# An antibody Fv against an Acb2/Tad1 hairpin domain-containing protein

The target, a bacterial Acb2/Tad1 hairpin domain-containing protein: MENQNLSYGGKLVGLNNTPTGNELVYQFKKNVAAKIDTLNDLRATSESQEQKRLCSVAITELEGALLWAVKALTFDK

The starting Fv: VH: QVQLQESGPGLVKPSETLSLTCTVSGFSVSGHPLHWVRQAPGKGLEWLGVIWDPDVPDYNTPFTSRLTISVDTSKNQFSLKLSSVTAADTAVYYCAREEAGGFAHWGQGTLVTVSS VL: EIVLTQSPDFQSVTPKEKVTITCRASQSVRHRLHWYQQKPDQSPKLLIKHVVFLESGIPSRFSGSGSGTDFTLTINSLEAEDAATYYCQQSYSLLWTFGQGTKLEIK

Predicted starting complex, target first:
């Protein structure tokens, strides 16, 4: 609630859509968002088409991994 | 609200270039994988290609010599050009945004007919 | 190229029955398999991502299962509005591919 201008990764993982009181999920999403931001920054500055492609593919894989991670983190329900 | 909308001529003559634009809103074309998919009348879906970043396309094998996908970040649009078209290129053309490998958002589609 | 083969091509079904549609990949796509519904004259609609994750707004009668090369879409109690063509799609290996489609009709 302190910053409504989310980073690229924060928007992608839906960081502000995490239910209040689910701190473990929120922190996991925040960490994944940071890794996505690193890849996005590398993609933006790279002079290699292949490196840009690899960054984009990696971001897609992190989105998929997050689906499974959230399912695992909320399993005891 | 994420939205995509295809636009372009509905009729293209054989041997000419099919040119379509997808205008997007609710997100920036930069940094999101954006795809073109087509469907010939009465047929299944055919993946044409993706643009991972404004400079990084990948194309389905049959189209590598004829297909160009590009981005105009200032207009928040991405485009398809397919050269040397024949009747076999008659189809509904869709633009789509990918999330985690699935196409979560689609345009309404635009029919392009290749005919003299 | 990873070929996705769906079964059956057509199925005529009675409302409230359980329907299964299969998708077989020519090589493993792990869990990177997605399902779509397409009604006549409409854009495809994503139902399920990554085998099991139902998209927002999709009824809970839809479910998915499988891994590797063999995948199933299940409609547990068919409704009349479920008459449509269904496609699987893999995102494991570029070039991404769709199955040929399965058309469901209501008896």
């Amino acid at each position: 609630m302190e910053n409504q201008n989310l980073s690229y990764g924060g928007k992608l993982v839906g960081l502000n859509n995490t239910p209040t009181g689910n701190e473990l999920v929120y922190q996991f999403k925040k960490n994944v968002a940071a890794k996505i931001d690193t890849l996005n920054d590398l993609r933006a500055t790279s002079e290699s088409q292949e490196q840009k492609r690899l960054c984009s593919v990696a971001i897609t894989e992190l989105e998929g991994a997050l689906l499974w991670a959230v399912k695992a983190l909320t399993f005891d329900k | 609200q994420v939205q995509l909308q295809e636009s372009g001529p509905g009729l293209v003559k054989p041997s000419e270039t099919l040119s379509l634009t997808c205008t997007v809103s609710g997100f920036s074309v930069s940094g999101h994988p954006l795809h073109w998919v087509r469907q010939a009348p009465g047929k299944g879906l055919e993946w044409l290609g993706v643009i991972w970043d404004p400079d990084v396309p990948d194309y389905n094998t049959p189209f590598t010599s004829r297909l160009t996908i590009s981005v105009d970040t200032s207009k928040n649009q991405f485009s398809l050009k397919l050269s040397s078209v024949t009747a076999a290129d008659t189809a509904v053309y869709y633009c789509a945004r990918e999330e985690a490998g699935g196409f979560a958002h689609w345009g309404q589609g635009t029919l392009v007919t290749v005919s003299s | 190229e990873i070929v996705l083969t769906q079964s059956p091509d057509f199925q005529s079904v009675t409302p409230k029955e359980k329907v299964t549609i299969t998708c077989r990949a020519s090589q493993s796509v792990r869990h990177r398999l997605h399902w779509y519904q397409q009604k006549p004259d409409q854009s495809p609609k994503l139902l399920i991502k990554h085998v099991v994750f139902l998209e927002s707004g999709i009824p809970s009668r839809f479910s998915g299962s499988g891994s590797g090369t063999d995948f199933t879409l299940t409609i547990n109690s068919l409704e009349a509005e479920d008459a449509a063509t269904y496609y699987c799609q893999q995102s494991y290996s570029l070039l991404w591919t769709f199955g040929q489609g399965t058309k469901l009709e209501i008896k």

The site was helical. The heavy chain (HC) met target Tyr8, a basic patch formed by Arg43, Lys52 and Arg53, and the stretch from Ser56 to Glu63. The light chain (LC) paired with target Glu61 and covered a hydrophobic patch around Leu67 and Trp68.

Binder residues are marked HC or LC and numbered sequentially along each chain; unmarked residues belong to the target. All structures and binding outcomes here were computed, and none was measured.

## Trial 1

Changing LC phenylalanine 53 to methionine was predicted to impair binding. The ring had rested against target Leu67, Trp68 and Lys71, whereas the variant could not be placed reliably. A flexible side chain, although hydrophobic, probably could not replace the flat aromatic face. The starting Fv remained the working design.

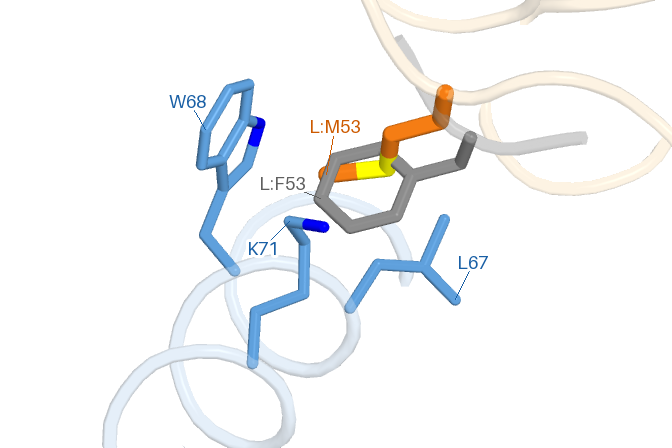
LC phenylalanine 53 (gray) to methionine (orange), with target Leu67, Trp68 and Lys71 in blue. These views use one predicted model apiece and draw its polar contacts as dashes; the text follows the consensus of the predictions, so the two can differ.

## Trial 2

HC glycine 31 to phenylalanine, tryptophan 52 to tyrosine, glutamate 98 to aspartate and glycine 101 to lysine together made a poorer predicted binder. HC Phe31 added packing around target Tyr8, and HC Lys101 reached Thr60 and formed a salt bridge with Glu61. However, HC Tyr52 lost the Val57 contact and the backbone hydrogen bond to Ser56, while the shorter HC Asp98 let go of Thr60. Hydrogen bonds to Gln49 and Trp68 also disappeared, suggesting that the new contacts came at the expense of the wider fit.

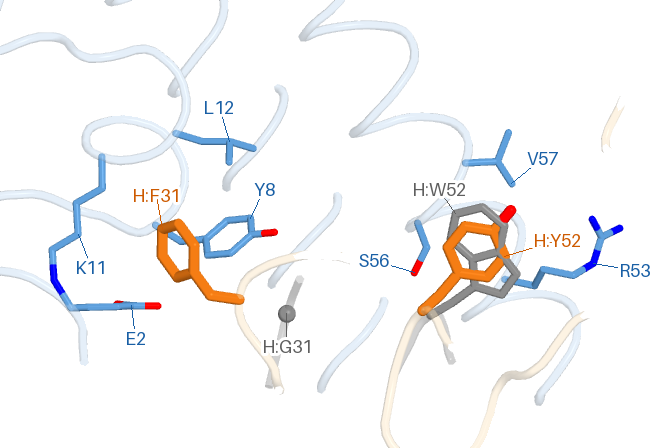
HC tryptophan 52 to tyrosine and glycine 31 to phenylalanine, with target Tyr8, Leu12, Arg53, Ser56 and Val57.

## Trial 3

HC histidine 32 to tyrosine, glutamate 98 to methionine and glutamate 99 to glutamine were combined with LC arginine 30 to glycine. The predicted effect was positive, and this became the working design. Where histidine had only grazed target Leu12, HC Tyr32 packed against both Tyr8 and Leu12, and LC Lys49 now met Leu67. HC Met98 gave up the hydrogen bond to Thr60, HC Gln99 stayed marginal, and LC position 30 remained out of contact. The larger ring may have helped, as may the removal of negative charge near Glu63, but neither was isolated.

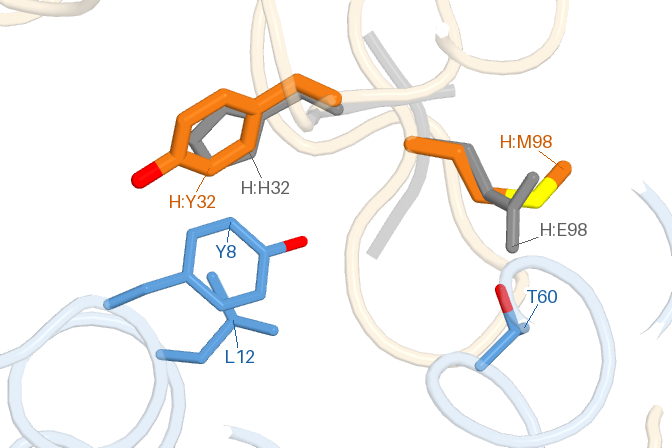
HC histidine 32 to tyrosine and glutamate 98 to methionine, with target Tyr8, Leu12 and Thr60.

## Trial 4

With HC glycine 101 to alanine and LC phenylalanine 53 to proline, the Fv was predicted to bind far worse. No dependable binding geometry emerged. Proline removed the aromatic cover over target Leu67 and Trp68 and may have distorted the loop, although the added methyl group near Thr60 could also have contributed.

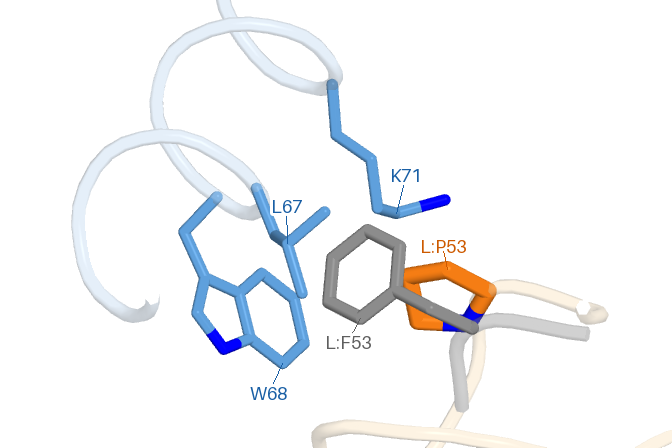
LC phenylalanine 53 to proline, with target Leu67, Trp68 and Lys71.

## Trial 5

HC glycine 31 to leucine, tyrosine 32 to histidine and aspartate 53 to glycine, with LC leucine 94 to isoleucine, left predicted binding about the same and were not kept. HC Leu31 added packing on target Tyr8, while HC His32 only brushed Tyr8 and Leu12, and HC Gly53 lost the salt bridge to Arg43. LC position 94 stayed peripheral. Gains and losses may have cancelled.

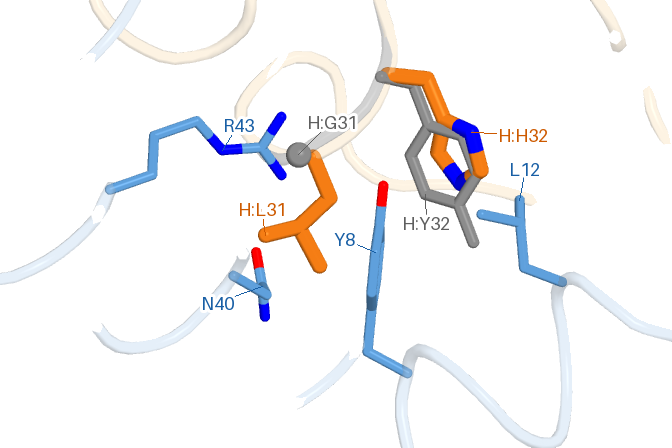
HC glycine 31 to leucine and tyrosine 32 to histidine, with target Tyr8, Leu12, Asn40 and Arg43.

## Trial 6

HC proline 54 to isoleucine was predicted to improve binding and was carried forward. Neither residue made lasting contact with the target, but nearby HC Trp52 regained its backbone hydrogen bond to Ser56, which had lapsed in the working design. Releasing proline's backbone constraint plausibly let the loop settle better.

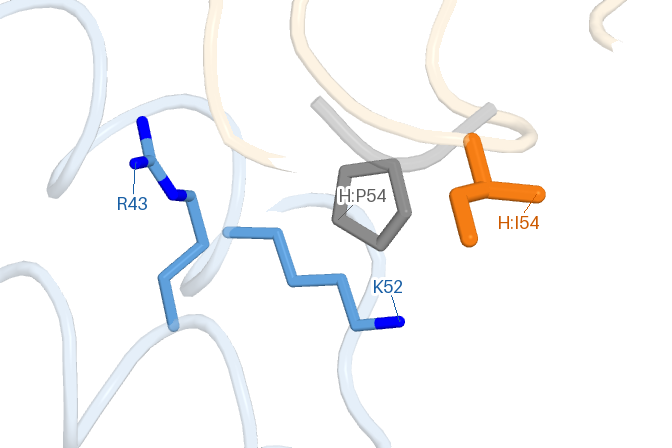
HC proline 54 to isoleucine, with target Arg43 and Lys52.

## Trial 7

HC glycine 31 to threonine together with tyrosine 32 to leucine was expected to hurt binding severely. HC Thr31 kept the backbone hydrogen bond to target Tyr8 and packed against it, as did HC Phe27, but HC Leu32 fell away from Tyr8 and Leu12. Since histidine had been tolerated in trial 5, HC position 32 may need an aromatic ring, though threonine could share the blame.

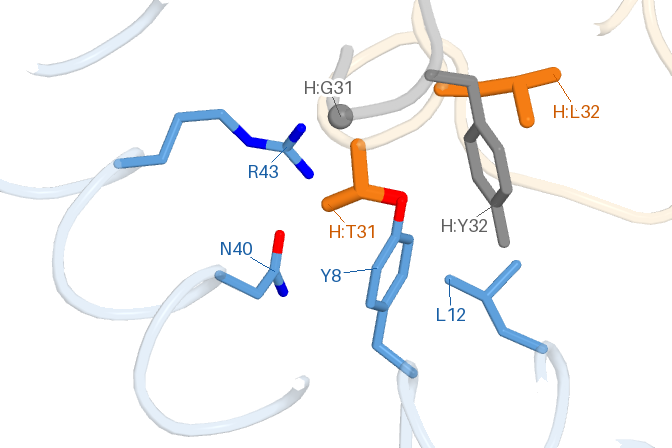
HC glycine 31 to threonine and tyrosine 32 to leucine, with target Tyr8, Leu12, Asn40 and Arg43.

## Trial 8

HC proline 33 to valine and LC leucine 95 to proline gave a better predicted binder, which became the working design. HC Val33 only skimmed target Ser56, as proline had, and now also Thr60. LC position 95 made no sustained contact before or after. HC Met98, however, came to lie against Thr60, so the benefit may have been indirect.

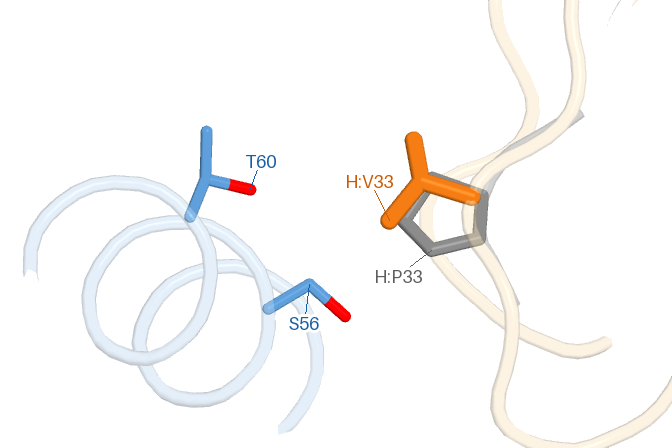
HC proline 33 to valine, with target Ser56 and Thr60.

## Trial 9

For HC aspartate 53 to asparagine, the predicted effect was strongly negative. Both side chains lay against target Arg43 and Lys52, but the backbone hydrogen bond from HC Gly31 to Arg43 was lost. Although the aspartate no longer formed a salt bridge in the working design, its charge probably suited this basic patch better than a neutral amide. Glycine had been tolerated in trial 5, among other substitutions, so the need for charge may depend on context.

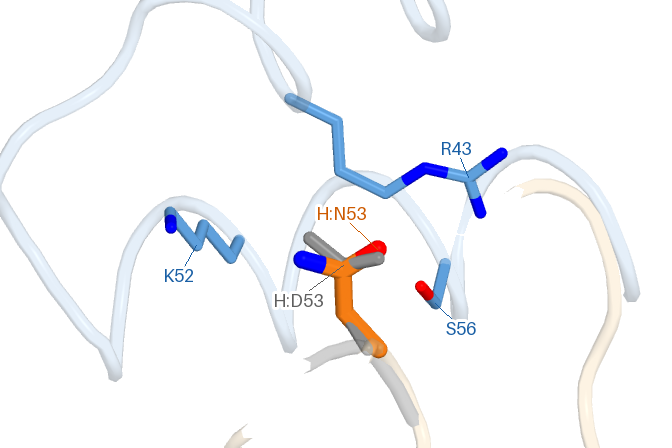
HC aspartate 53 to asparagine, with target Arg43, Lys52 and Ser56.

## Trial 10

HC glutamine 99 to asparagine had an essentially neutral predicted effect and was not retained. Glutamine had made only glancing contact with target Leu12 and Glu63, whereas asparagine hydrogen-bonded to Glu63. Such a bond may merely replace those made with water.

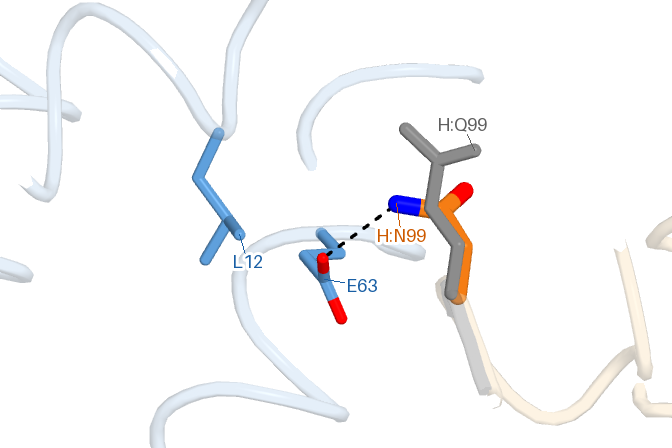
HC glutamine 99 to asparagine, with target Leu12 and Glu63.

## Trial 11

HC valine 56 to aspartate and methionine 98 to tyrosine produced a much poorer predicted binder. The valine had nestled against target Gln49, Lys52 and Arg53, and the methionine against Thr60; the variant's placement was uncertain. Lysine and arginine have long aliphatic stems that may favor a nonpolar neighbor here, or tyrosine may have been too bulky beside Thr60.

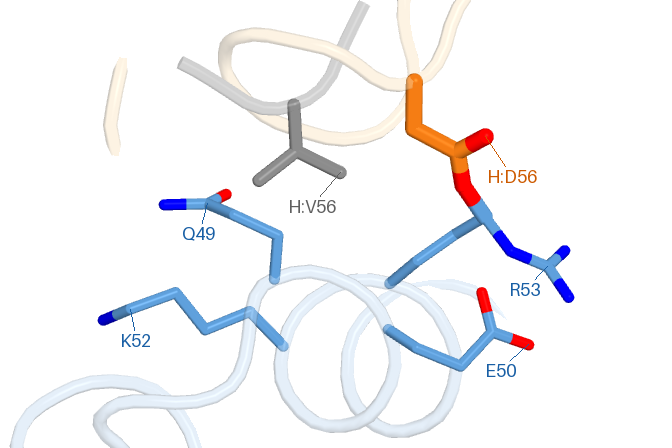
HC valine 56 to aspartate, with target Gln49, Glu50, Lys52 and Arg53.

## Trial 12

HC valine 33 to histidine, tryptophan 52 to asparagine and valine 56 to glutamine, plus LC histidine 50 to tyrosine, were predicted to impair binding greatly. HC Trp52 and Val56 had supplied packing from target Gln49 to Val57, and LC His50 had sat against Gly64 and Leu67 while hydrogen-bonding to Trp68. With so much altered and no trustworthy model of the complex, the cause could not be narrowed down.

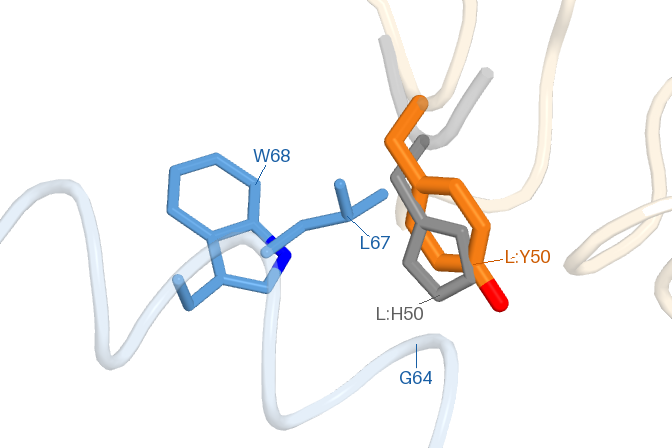
LC histidine 50 to tyrosine, with target Gly64, Leu67 and Trp68.

## Trial 13

The variant carrying HC valine 56 to leucine and LC arginine 32 to methionine was predicted to bind much worse. Leucine kept valine's packing partners, but methionine could not maintain the salt bridge to target Glu61. HC Asp55 also lost its backbone hydrogen bond to Gln49, and a salt bridge gained between HC Asp53 and Lys52 did not compensate. Leaving Glu61 unpaired was a plausible cause, as was crowding by leucine.

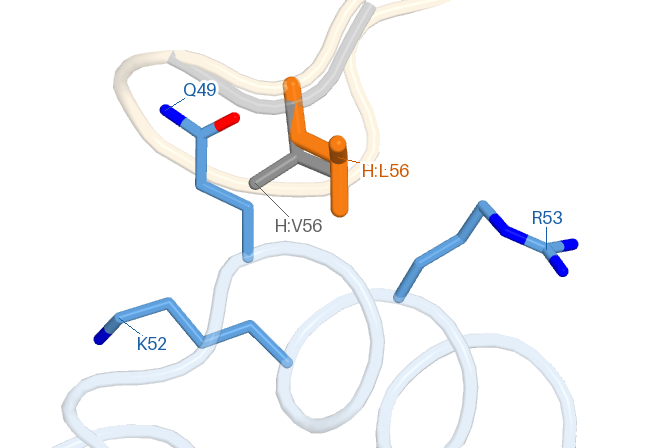
HC valine 56 to leucine, with target Gln49, Lys52 and Arg53.

## Trial 14

HC aspartate 53 to glutamine was expected to hurt binding badly. Packing on target Arg43 and Lys52 persisted, so the contacts did not explain the result. Amides of both lengths had now fared poorly, which pointed to charge more than reach.

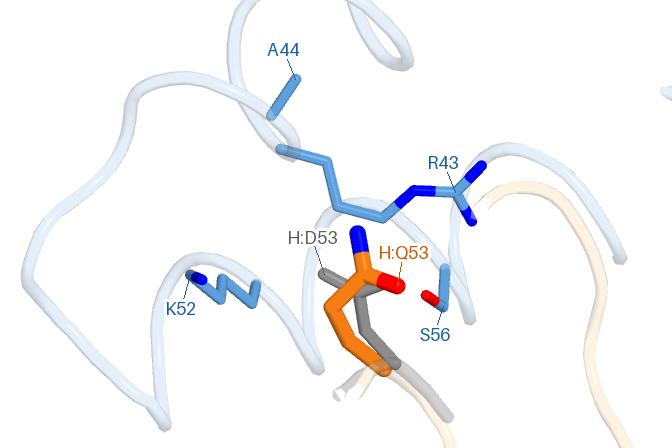
HC aspartate 53 to glutamine, with target Arg43, Ala44, Lys52 and Ser56.

## Trial 15

HC valine 33 to threonine with LC phenylalanine 53 to aspartate had a large negative predicted effect, and the complex could not be modelled with confidence. Replacing a ring with a carboxylate beside target Leu67 and Trp68 seemed more likely to be costly than the similarly sized replacement near Ser56, but the two were not separated.

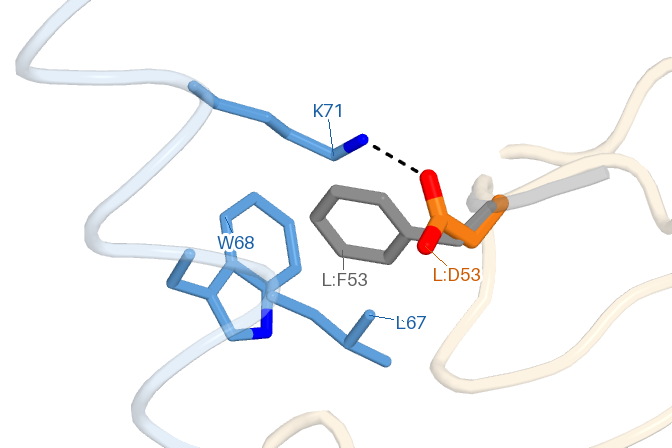
LC phenylalanine 53 to aspartate, with target Leu67, Trp68 and Lys71.

## Trial 16

HC glycine 102 to alanine was expected neither to help nor to hurt appreciably, and the working design stood. Neither residue engaged the target consistently, and the loop apparently had room for a methyl group.

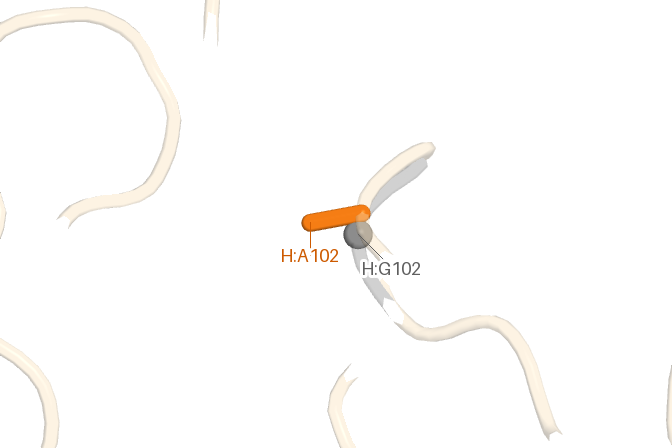
HC glycine 102 to alanine, with no target residue near enough to draw.

## The final design

The best design was that of trial 8, predicted to bind far better than the starting Fv. It carried HC Tyr32, Val33, Ile54, Met98 and Gln99, with LC Gly30 and Pro95, and its interface was modelled with confidence.

Its sequence: VH: QVQLQESGPGLVKPSETLSLTCTVSGFSVSGYVLHWVRQAPGKGLEWLGVIWDIDVPDYNTPFTSRLTISVDTSKNQFSLKLSSVTAADTAVYYCARMQAGGFAHWGQGTLVTVSS VL: EIVLTQSPDFQSVTPKEKVTITCRASQSVGHRLHWYQQKPDQSPKLLIKHVVFLESGIPSRFSGSGSGTDFTLTINSLEAEDAATYYCQQSYSLPWTFGQGTKLEIK

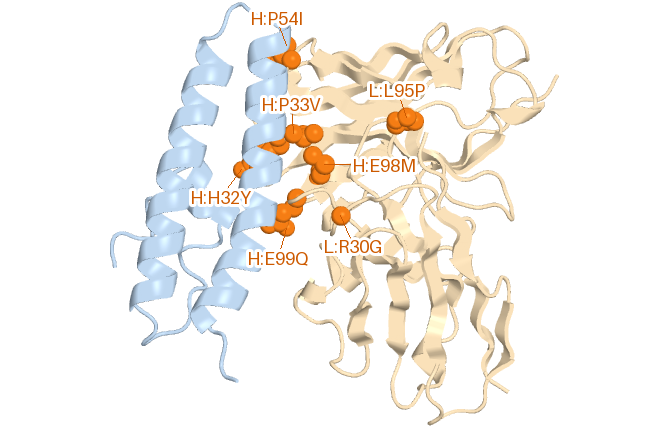
The final complex, with the target pale blue, the binder pale orange and the substituted side chains as orange spheres.

## What the target wants

The predictions favored aromatic rings on both hydrophobic patches: LC Phe53, supported by LC His50, over target Leu67 and Trp68, and probably HC Tyr32 against Tyr8 and Leu12. Around the basic patch they favored an acidic HC Asp53, with nonpolar packing from HC Trp52 and a compact HC Val56. A positive LC Arg32 complemented Glu61, and HC Met98 covered Thr60. Of these positions, only LC 53 and HC 53 were tested alone.

The predictions argued against replacing the LC Phe53 ring, putting an amide at HC 53, or changing several central packing residues at once. Extra contacts did not guarantee better predicted binding, whereas a substitution beside the contact residues, HC Ile54, improved it without any steady contact of its own.